# Fitting a minibinder to a ribonuclease P protein

The surface this binder covers runs from a helix bearing charged and nonpolar side chains, across a strand, to a leucine-rich stretch of loop and short helix. It belongs to the protein component of ribonuclease P from Gemmatimonadaceae.

Target sequence: MSPAQGFPRRHRLTRGTELDVVRREGKRVRTEHLEVRVLASLQSFLRADSPLARAAEPARPRVGIVVPKHRQSGVARNRLKRRLRELVRLRLLPTLPPVALVVRVRPEAYGASFEQLARQIERVRRDVARLTLPPASAPTPAPPVAEPAPEPEP

The starting design is a helical minibinder of 89 residues: MDRFAKHARAVLGGEADDFITAAIIHRIIEHLARKFGKEEVKRYAERIFDDASVEELKRRILGPVAEGKSDREVYEALRRFAEELERRR

A model of the two together, with the target as the first chain:
């Protein structure tokens, strides 16, 4: 019996260029085992009904998962990738605002327990929510303009 | 503007959806606003986003960035684009 996929195709970020844009221009959220980059929506400059916002499907979050091999076996890499896909589907996506987000594992993630990864995904969820307003169900009049996440790596 | 040039070229080559495109443009505009004046750049950006199509945004903002134009040149392109749109009204 095959397990369910990590998360729906409409919420995946897979184009190499898009992954690179998010990695270079996104705000950084970092945990012990994960480096995360987030491109949040344009709420600070743009009206929600601008042509660019209307032309996009801005109501859906997208997440890319990058698991470099870090000298591990392909089996270990695929297992880590599956565990992260499951955690992203169950713990991150349900409350993720319309952002483009990339999760990249650090080498130490290969040694992490599922519970350690789950706690770190929950921290990412909270930090991303703080960078953006809660999903549309929240009665928030005007979002505060958050200061950028820690400086991107050169 | 050099930090954005590769990404602008990729967007113009069709390698990003509209959300990624919007995010890049927003980052460019934030950069210009910090350098040339937040209120003025926001006013130009609001006119452009009210009236321009996604394809015009790509040509008029990302085109110069992809070509390696300087911060000032891109700012002037933004200003001229906004003024052109104002004249269309």
């Amino acid at each position: 019996m095959s397990p369910a996929q990590g998360f729906p195709r409409r919420h995946r970020l897979t184009r190499g260029t898009e992954l690179d844009v998010v990695r270079r221009e996104g705000k950084r959220v970092r945990t012990e085992h994960l480096e995360v980059r987030v491109l949040a929506s344009l709420q600070s400059f743009l009206r929600a009904d601008s042509p660019l916002a209307r032309a996009a499907e801005p109501a859906r979050p997208r997440v890319g998962i990058v698991v470099p091999k870090h000298r591990q076996s392909g089996v270990a890499r695929n297992r880590l990738k599956r565990r992260l896909r499951e955690l992203v589907r169950l713990r991150l996506l349900p409350t993720l605002p319309p952002v483009a987000l990339v999760v990249r594992v650090r080498p130490e993630a290969y040694g992490a327990s599922f519970e350690q990864l789950a706690r770190q995904i929950e921290r990412v969820r909270r930090d991303v929510a703080r960078l953006t307003l809660p999903p549309a169900s929240a009665p928030t009049p005007a979002p505060p303009v958050a200061e950028p996440a820690p400086e991107p790596e050169p | 503007m050099d930090r954005f040039a590769k990404h602008a070229r990729a967007v113009l080559g069709g390698e990003a959806d509209d959300f990624i495109t919007a995010a890049i443009i927003h980052r460019i505009i934030e950069h210009l606003a910090r350098k040339f004046g937040k209120e003025e750049v926001k006013r130009y950006a609001e006119r452009i986003f009210d009236d321009a199509s996604v394809e015009e945004l790509k040509r008029r903002i990302l085109g110069p960035v992809a070509e390696g134009k300087s911060d000032r040149e891109v700012y002037e392109a933004l200003r001229r684009f906004a003024e052109e749109l104002e004249r269309r009204r």

All structures and binding effects here are computational predictions, and none has been measured. Each variant is built on the current lead, the best design so far, and compared with it. Substitutions are always in the binder.

## Glutamate 15 to methionine, isoleucine 25 to phenylalanine

Suppose both substitutions were present. Would predicted binding be poorer? Yes, it would. Glu15, in a binder loop, hydrogen-bonds to the target's Thr17, which methionine only brushes. Phe25 makes no lasting contact, where isoleucine grazed target Leu52. Either change could be responsible.

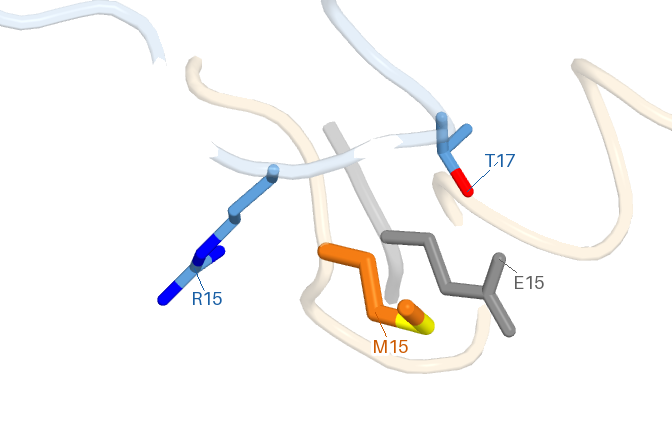
Glutamate 15 to methionine near target Arg15 and Thr17, with the old side chain gray, the new one orange and target residues blue. These views use one predicted model apiece and draw its polar contacts as dashes; the text goes by what most predictions agree on, which may be fewer bonds.

## Histidine 7 to tryptophan, alanine 52 to glycine

Does this pair help or harm predicted binding? It helps greatly. On the binder's first helix, His7 hydrogen-bonds to target Asp20 and rests against Val21 and Arg24. Tryptophan keeps all of this and extends the packing to Asp20 and Glu25, although the binder's Glu15 loses its hydrogen bond.

Loop position 52 hardly meets the target in either form. The larger ring is therefore the likelier cause, but this variant cannot separate the two. Both substitutions enter the current lead.

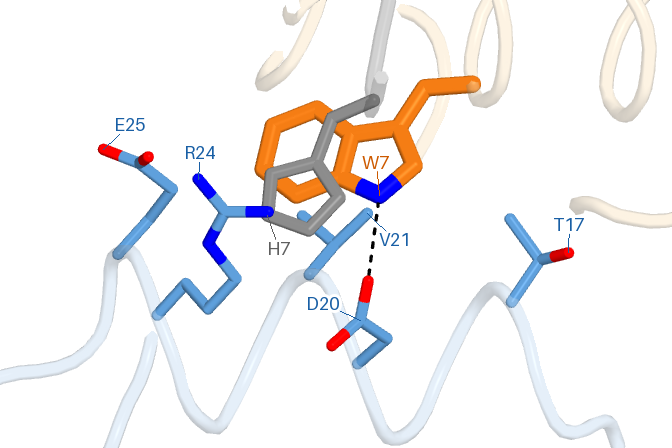
Histidine 7 to tryptophan beside target Asp20, Val21, Arg24 and Glu25.

## Alanine 16 to leucine

Is leucine here bad news for modelled binding? Yes, it is. Ala16, in the binder's loop, sits against target Glu18, and leucine reaches Thr17 as well. Contacts are gained, so they do not explain the decline.

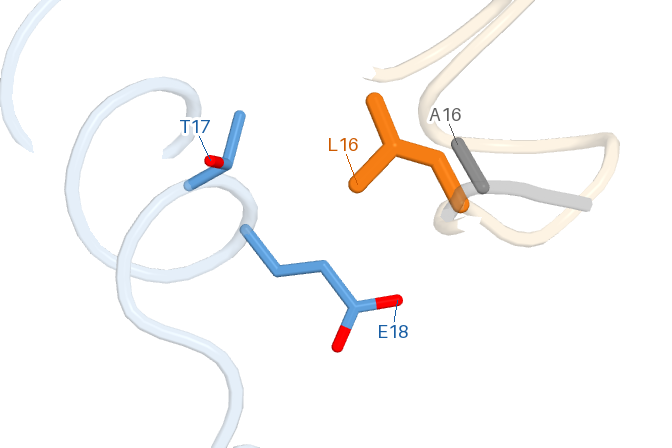
Alanine 16 to leucine near target Thr17 and Glu18, with the old binder laid onto the new pose.

## Alanine 16 to aspartate, glycine 52 to alanine

Before ordering this pair, should we expect it to hurt binding? Yes, badly. Asp16 forms a salt bridge with target Arg15 but puts negative charge beside Glu18, and the binder's Asp17 loses its backbone hydrogen bond to that glutamate. Repulsion is a plausible cause, though Ala52, with no stable target contact, may contribute.

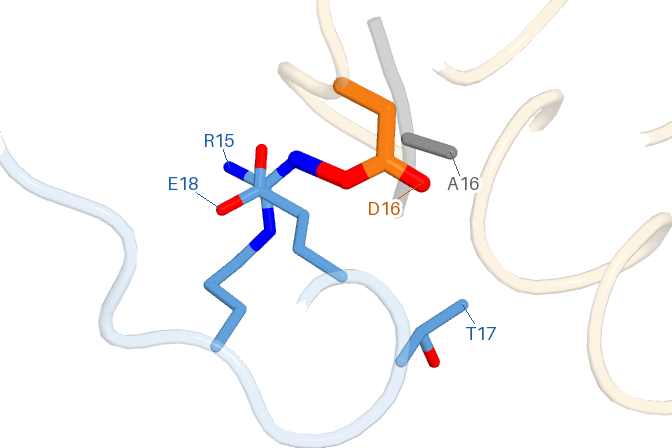
Alanine 16 to aspartate among target Arg15, Thr17 and Glu18.

## Tryptophan 7 to tyrosine

Does the tyrosine variant retain less predicted affinity than the current lead? Yes, far less. Tyrosine still lies against target Val21 and Arg24, but loses the Asp20 hydrogen bond and the packing on Asp20 and Glu25. A new salt bridge from binder Lys6 to Asp20 does not compensate. An aromatic ring alone seems insufficient.

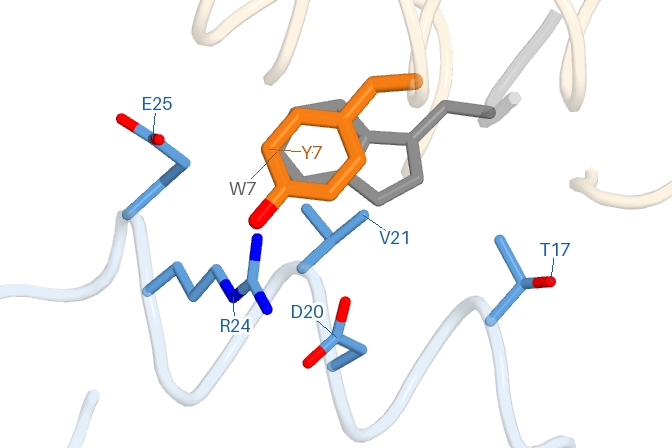
Tryptophan 7 to tyrosine beside target Asp20, Val21, Arg24 and Glu25.

## Glutamate 15 to serine, histidine 26 to asparagine

Is this variant a poorer binder in the model? Yes, much poorer. Position 15 only skims the target before and after. His26, on the binder's second helix, packs against target Leu42, which asparagine scarcely reaches. That lost nonpolar contact may matter, though serine could share the blame.

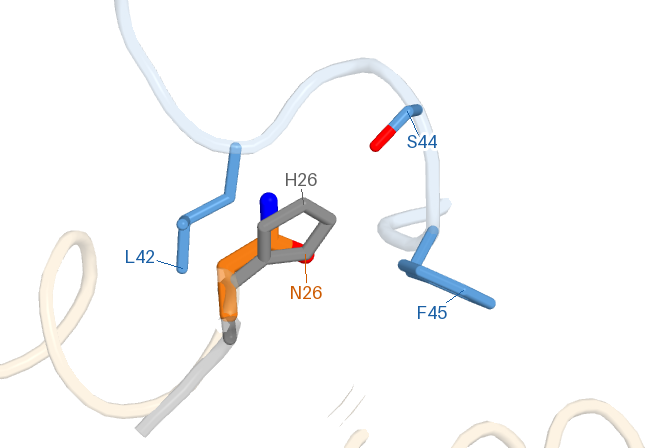
Histidine 26 to asparagine near target Leu42, Ser44 and Phe45.

## Histidine 26 to valine

With valine here, would we predict weaker binding? No, stronger. Valine keeps the contact with target Leu42 and adds Ser44, while the binder's Phe19 and Ala22 also settle against Leu42. A compact, branched nonpolar side chain probably suits this leucine's surroundings. Val26 joins the current lead.

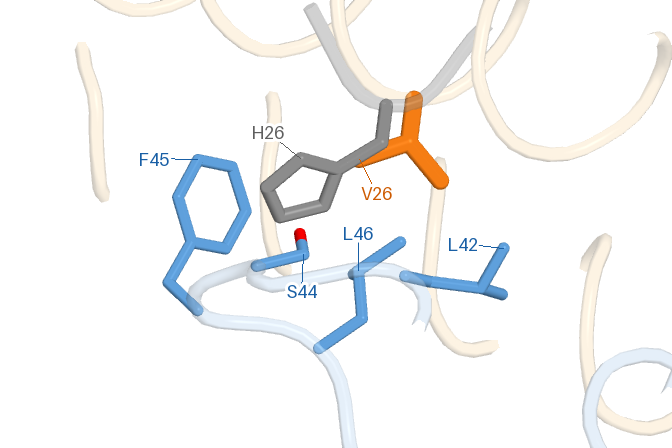
Histidine 26 to valine near target Leu42, Ser44, Phe45 and Leu46.

## Arginine 27 to lysine

Put plainly, does lysine help or harm computed binding? It harms it. From the second helix, Arg27 forms a salt bridge with target Glu25 and hydrogen-bonds to the backbone of Leu42 and Gln43. Lysine keeps only the packing against Glu25. Arginine's broad guanidinium group can apparently link partners that a single amino group cannot.

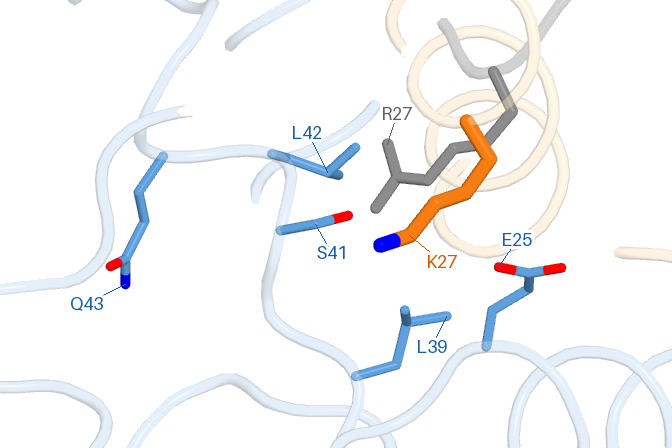
Arginine 27 to lysine near target Glu25, Leu42 and Gln43.

## Leucine 12 to glutamate, valine 26 to alanine

Might these two be bad news for predicted binding? Yes, they are. Position 12, on the first helix, has no persistent target contact either way. Alanine gives up valine's packing on target Leu42 and Ser44, and binder Phe19 and Ala22 also leave Leu42. Alanine may be too small, although Glu12 could act indirectly.

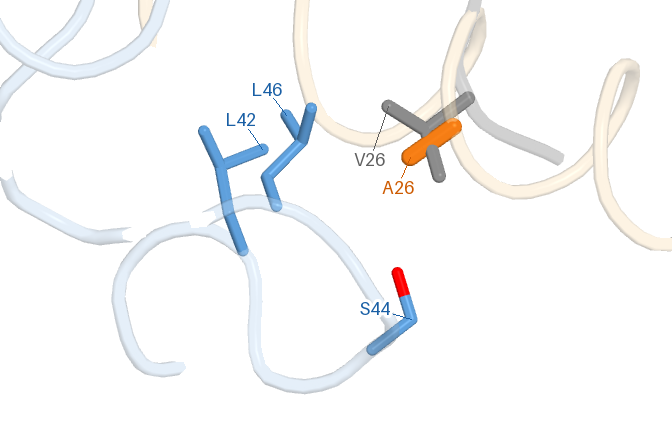
Valine 26 to alanine near target Leu42, Ser44 and Leu46.

## Phenylalanine 19 to glycine

Before glycine goes on the order sheet, is binding expected to suffer? Yes, it is. Phe19, on the second helix, spreads over target Leu39, Ala40, Ser41, Leu42, Ala56 and Pro58. Glycine merely grazes Ala56, presumably leaving this largely nonpolar patch poorly covered.

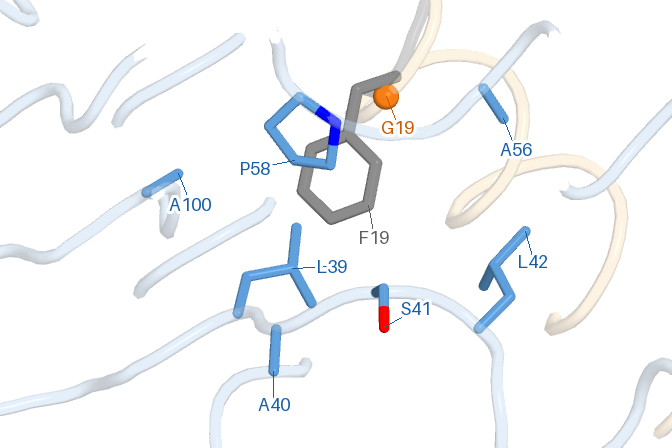
Phenylalanine 19 to glycine near target Leu39, Leu42, Ala56 and Pro58.

## Lysine 38 to arginine, lysine 42 to arginine

Does this variant keep less modelled affinity than the current lead? Yes, it keeps less. Both lysines, on the binder's third helix, lie against target Phe45. Arg42 preserves that contact, while Arg38 all but loses it. Charge is unchanged, so shape may be the issue, though neither substitution is tested alone.

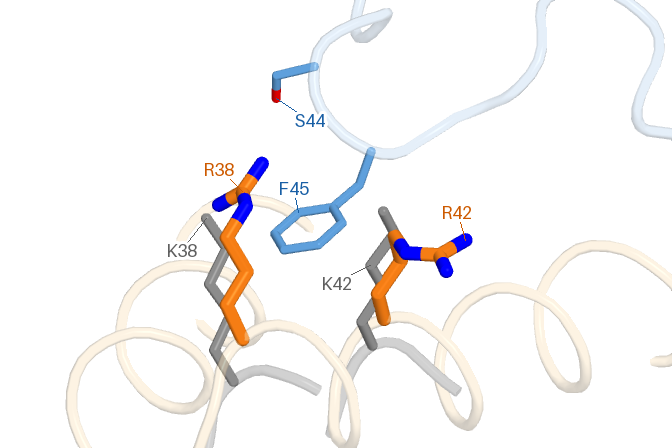
Lysine 38 to arginine and lysine 42 to arginine near target Ser44 and Phe45.

## Tryptophan 7 to leucine, glutamate 46 to glutamine

Is this variant predicted to be a poorer binder? Yes, by a wide margin. Leu7 holds on to target Val21 and Arg24 but loses Asp20 and Glu25. On the third helix, Gln46 turns a glancing contact into packing on target Leu46 and Arg47, with a hydrogen bond to the Arg47 backbone. The resemblance to the tyrosine variant points to position 7 as the likely problem.

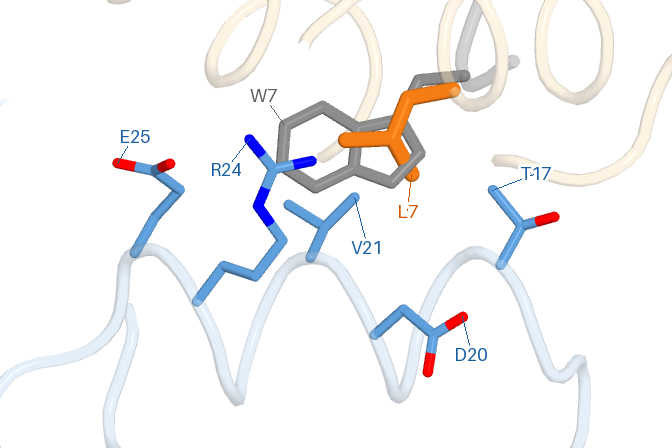
Tryptophan 7 to leucine beside target Asp20, Val21, Arg24 and Glu25.

## Tryptophan 7 to arginine

Suppose arginine stood here. Would computed binding be poorer? Yes, far poorer. It packs against target Val21 and Arg24 and gains a salt bridge to Glu25, but loses the Asp20 hydrogen bond and brings positive charge close to Arg24. The ion pair seems a poor trade for tryptophan's fit.

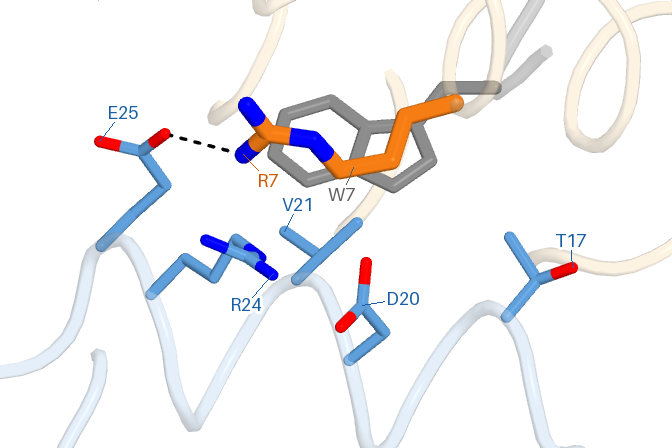
Tryptophan 7 to arginine beside target Asp20, Val21, Arg24 and Glu25.

## Phenylalanine 19 to alanine

Does alanine help or harm in the model? It harms binding. Of the target patch that Phe19 covers, alanine packs only against Pro58. It favors a helix more than glycine does, yet both fall short, suggesting that the missing ring is what matters.

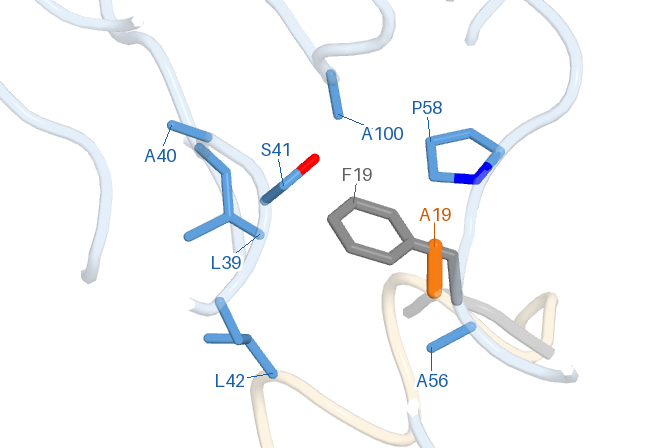
Phenylalanine 19 to alanine near target Leu39, Leu42, Ala56 and Pro58.

## Tryptophan 7 to asparagine, aspartate 50 to leucine

Is this combination bad news for predicted binding? Yes, very bad. Asn7 touches target Val21 and hydrogen-bonds to Glu25, but lets go of Asp20 and Arg24. Leu50 gives up aspartate's salt bridge from the third helix to target Arg47, and binder Arg27 loses its bridge to Glu25. The damage cannot be assigned to either substitution alone.

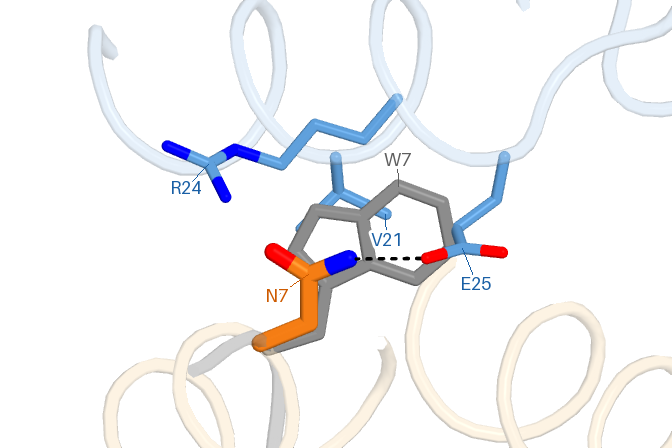
Tryptophan 7 to asparagine near target Val21, Arg24 and Glu25, with the old binder laid onto the new pose.

## Glutamate 15 to aspartate, glycine 52 to alanine

Would ordering this pair cost us binding, according to the model? Yes, it would. Both loop positions meet the target only lightly before and after. Contacts shift elsewhere, with binder Ala22 moving from target Leu42 to Leu52, but they offer no clear explanation.

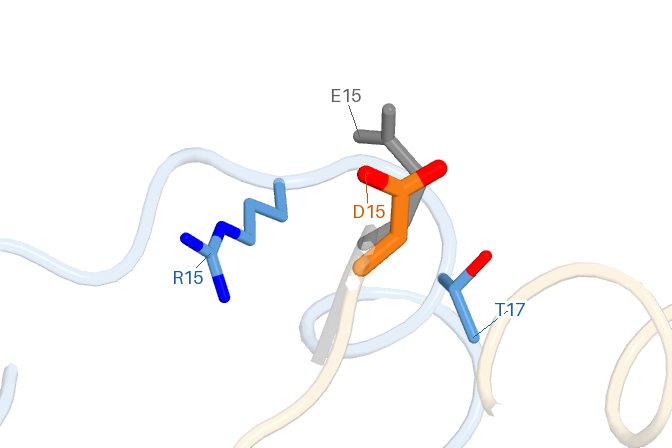
Glutamate 15 to aspartate near target Arg15 and Thr17.

## Isoleucine 20 to arginine

Does the arginine variant retain less predicted affinity? Yes, far less. Ile20, on the second helix, nestles against target Glu18 and Val21. With arginine the complex cannot be modelled with confidence, so its contacts are uncertain. A long, charged side chain may simply not fit there.

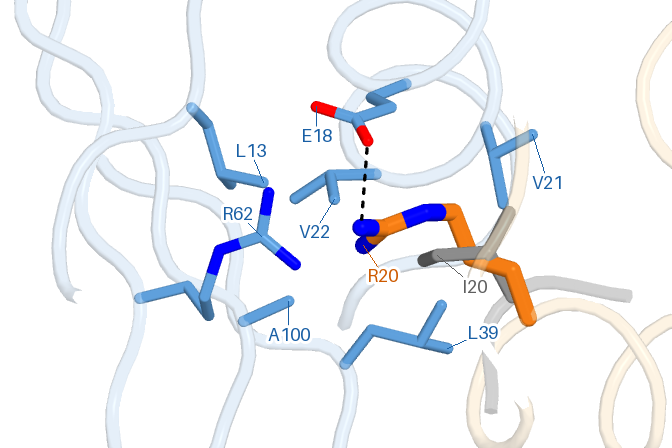
Isoleucine 20 to arginine near target Glu18, Val21, Val22 and Leu39.

## The resulting design

The best design overall carries histidine 7 to tryptophan, histidine 26 to valine and alanine 52 to glycine. It is predicted to bind far better than the starting design, with a confidently modelled interface.

Final sequence: MDRFAKWARAVLGGEADDFITAAIIVRIIEHLARKFGKEEVKRYAERIFDDGSVEELKRRILGPVAEGKSDREVYEALRRFAEELERRR

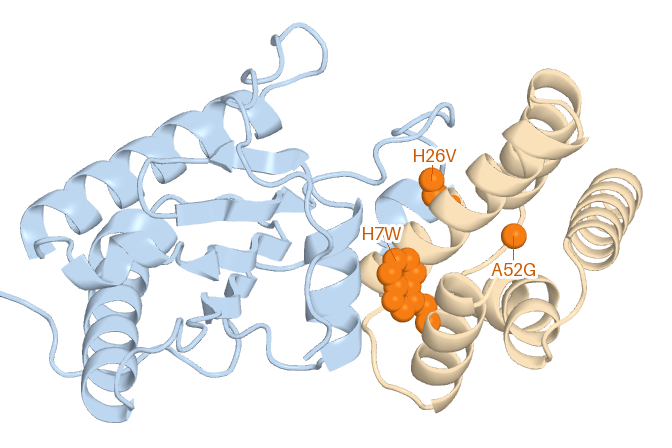
The final complex, with the target pale blue, the binder pale orange and side chains that differ from the start as orange spheres.

## What this target wants from a binder

Against the target's charged helix, the predictions favor tryptophan at binder position 7. Of the residues tried, only it combines a hydrogen bond to target Asp20 with packing that extends to Glu25. Nearby, they favor nonpolar isoleucine over arginine at position 20, and alanine over bulk or, probably, negative charge at 16.

Around target Leu42, they favor a large ring at binder position 19, compact valine at 26, and arginine at 27 to link target Glu25 with the loop backbone. Farther along, keep the binder's Lys38 and Lys42 against target Phe45, Asp50 paired with target Arg47, and Gly52, though these were only tested alongside other substitutions.

Avoid trading broad packing for an isolated salt bridge, and do not assume that a side chain of the same charge will do the same job.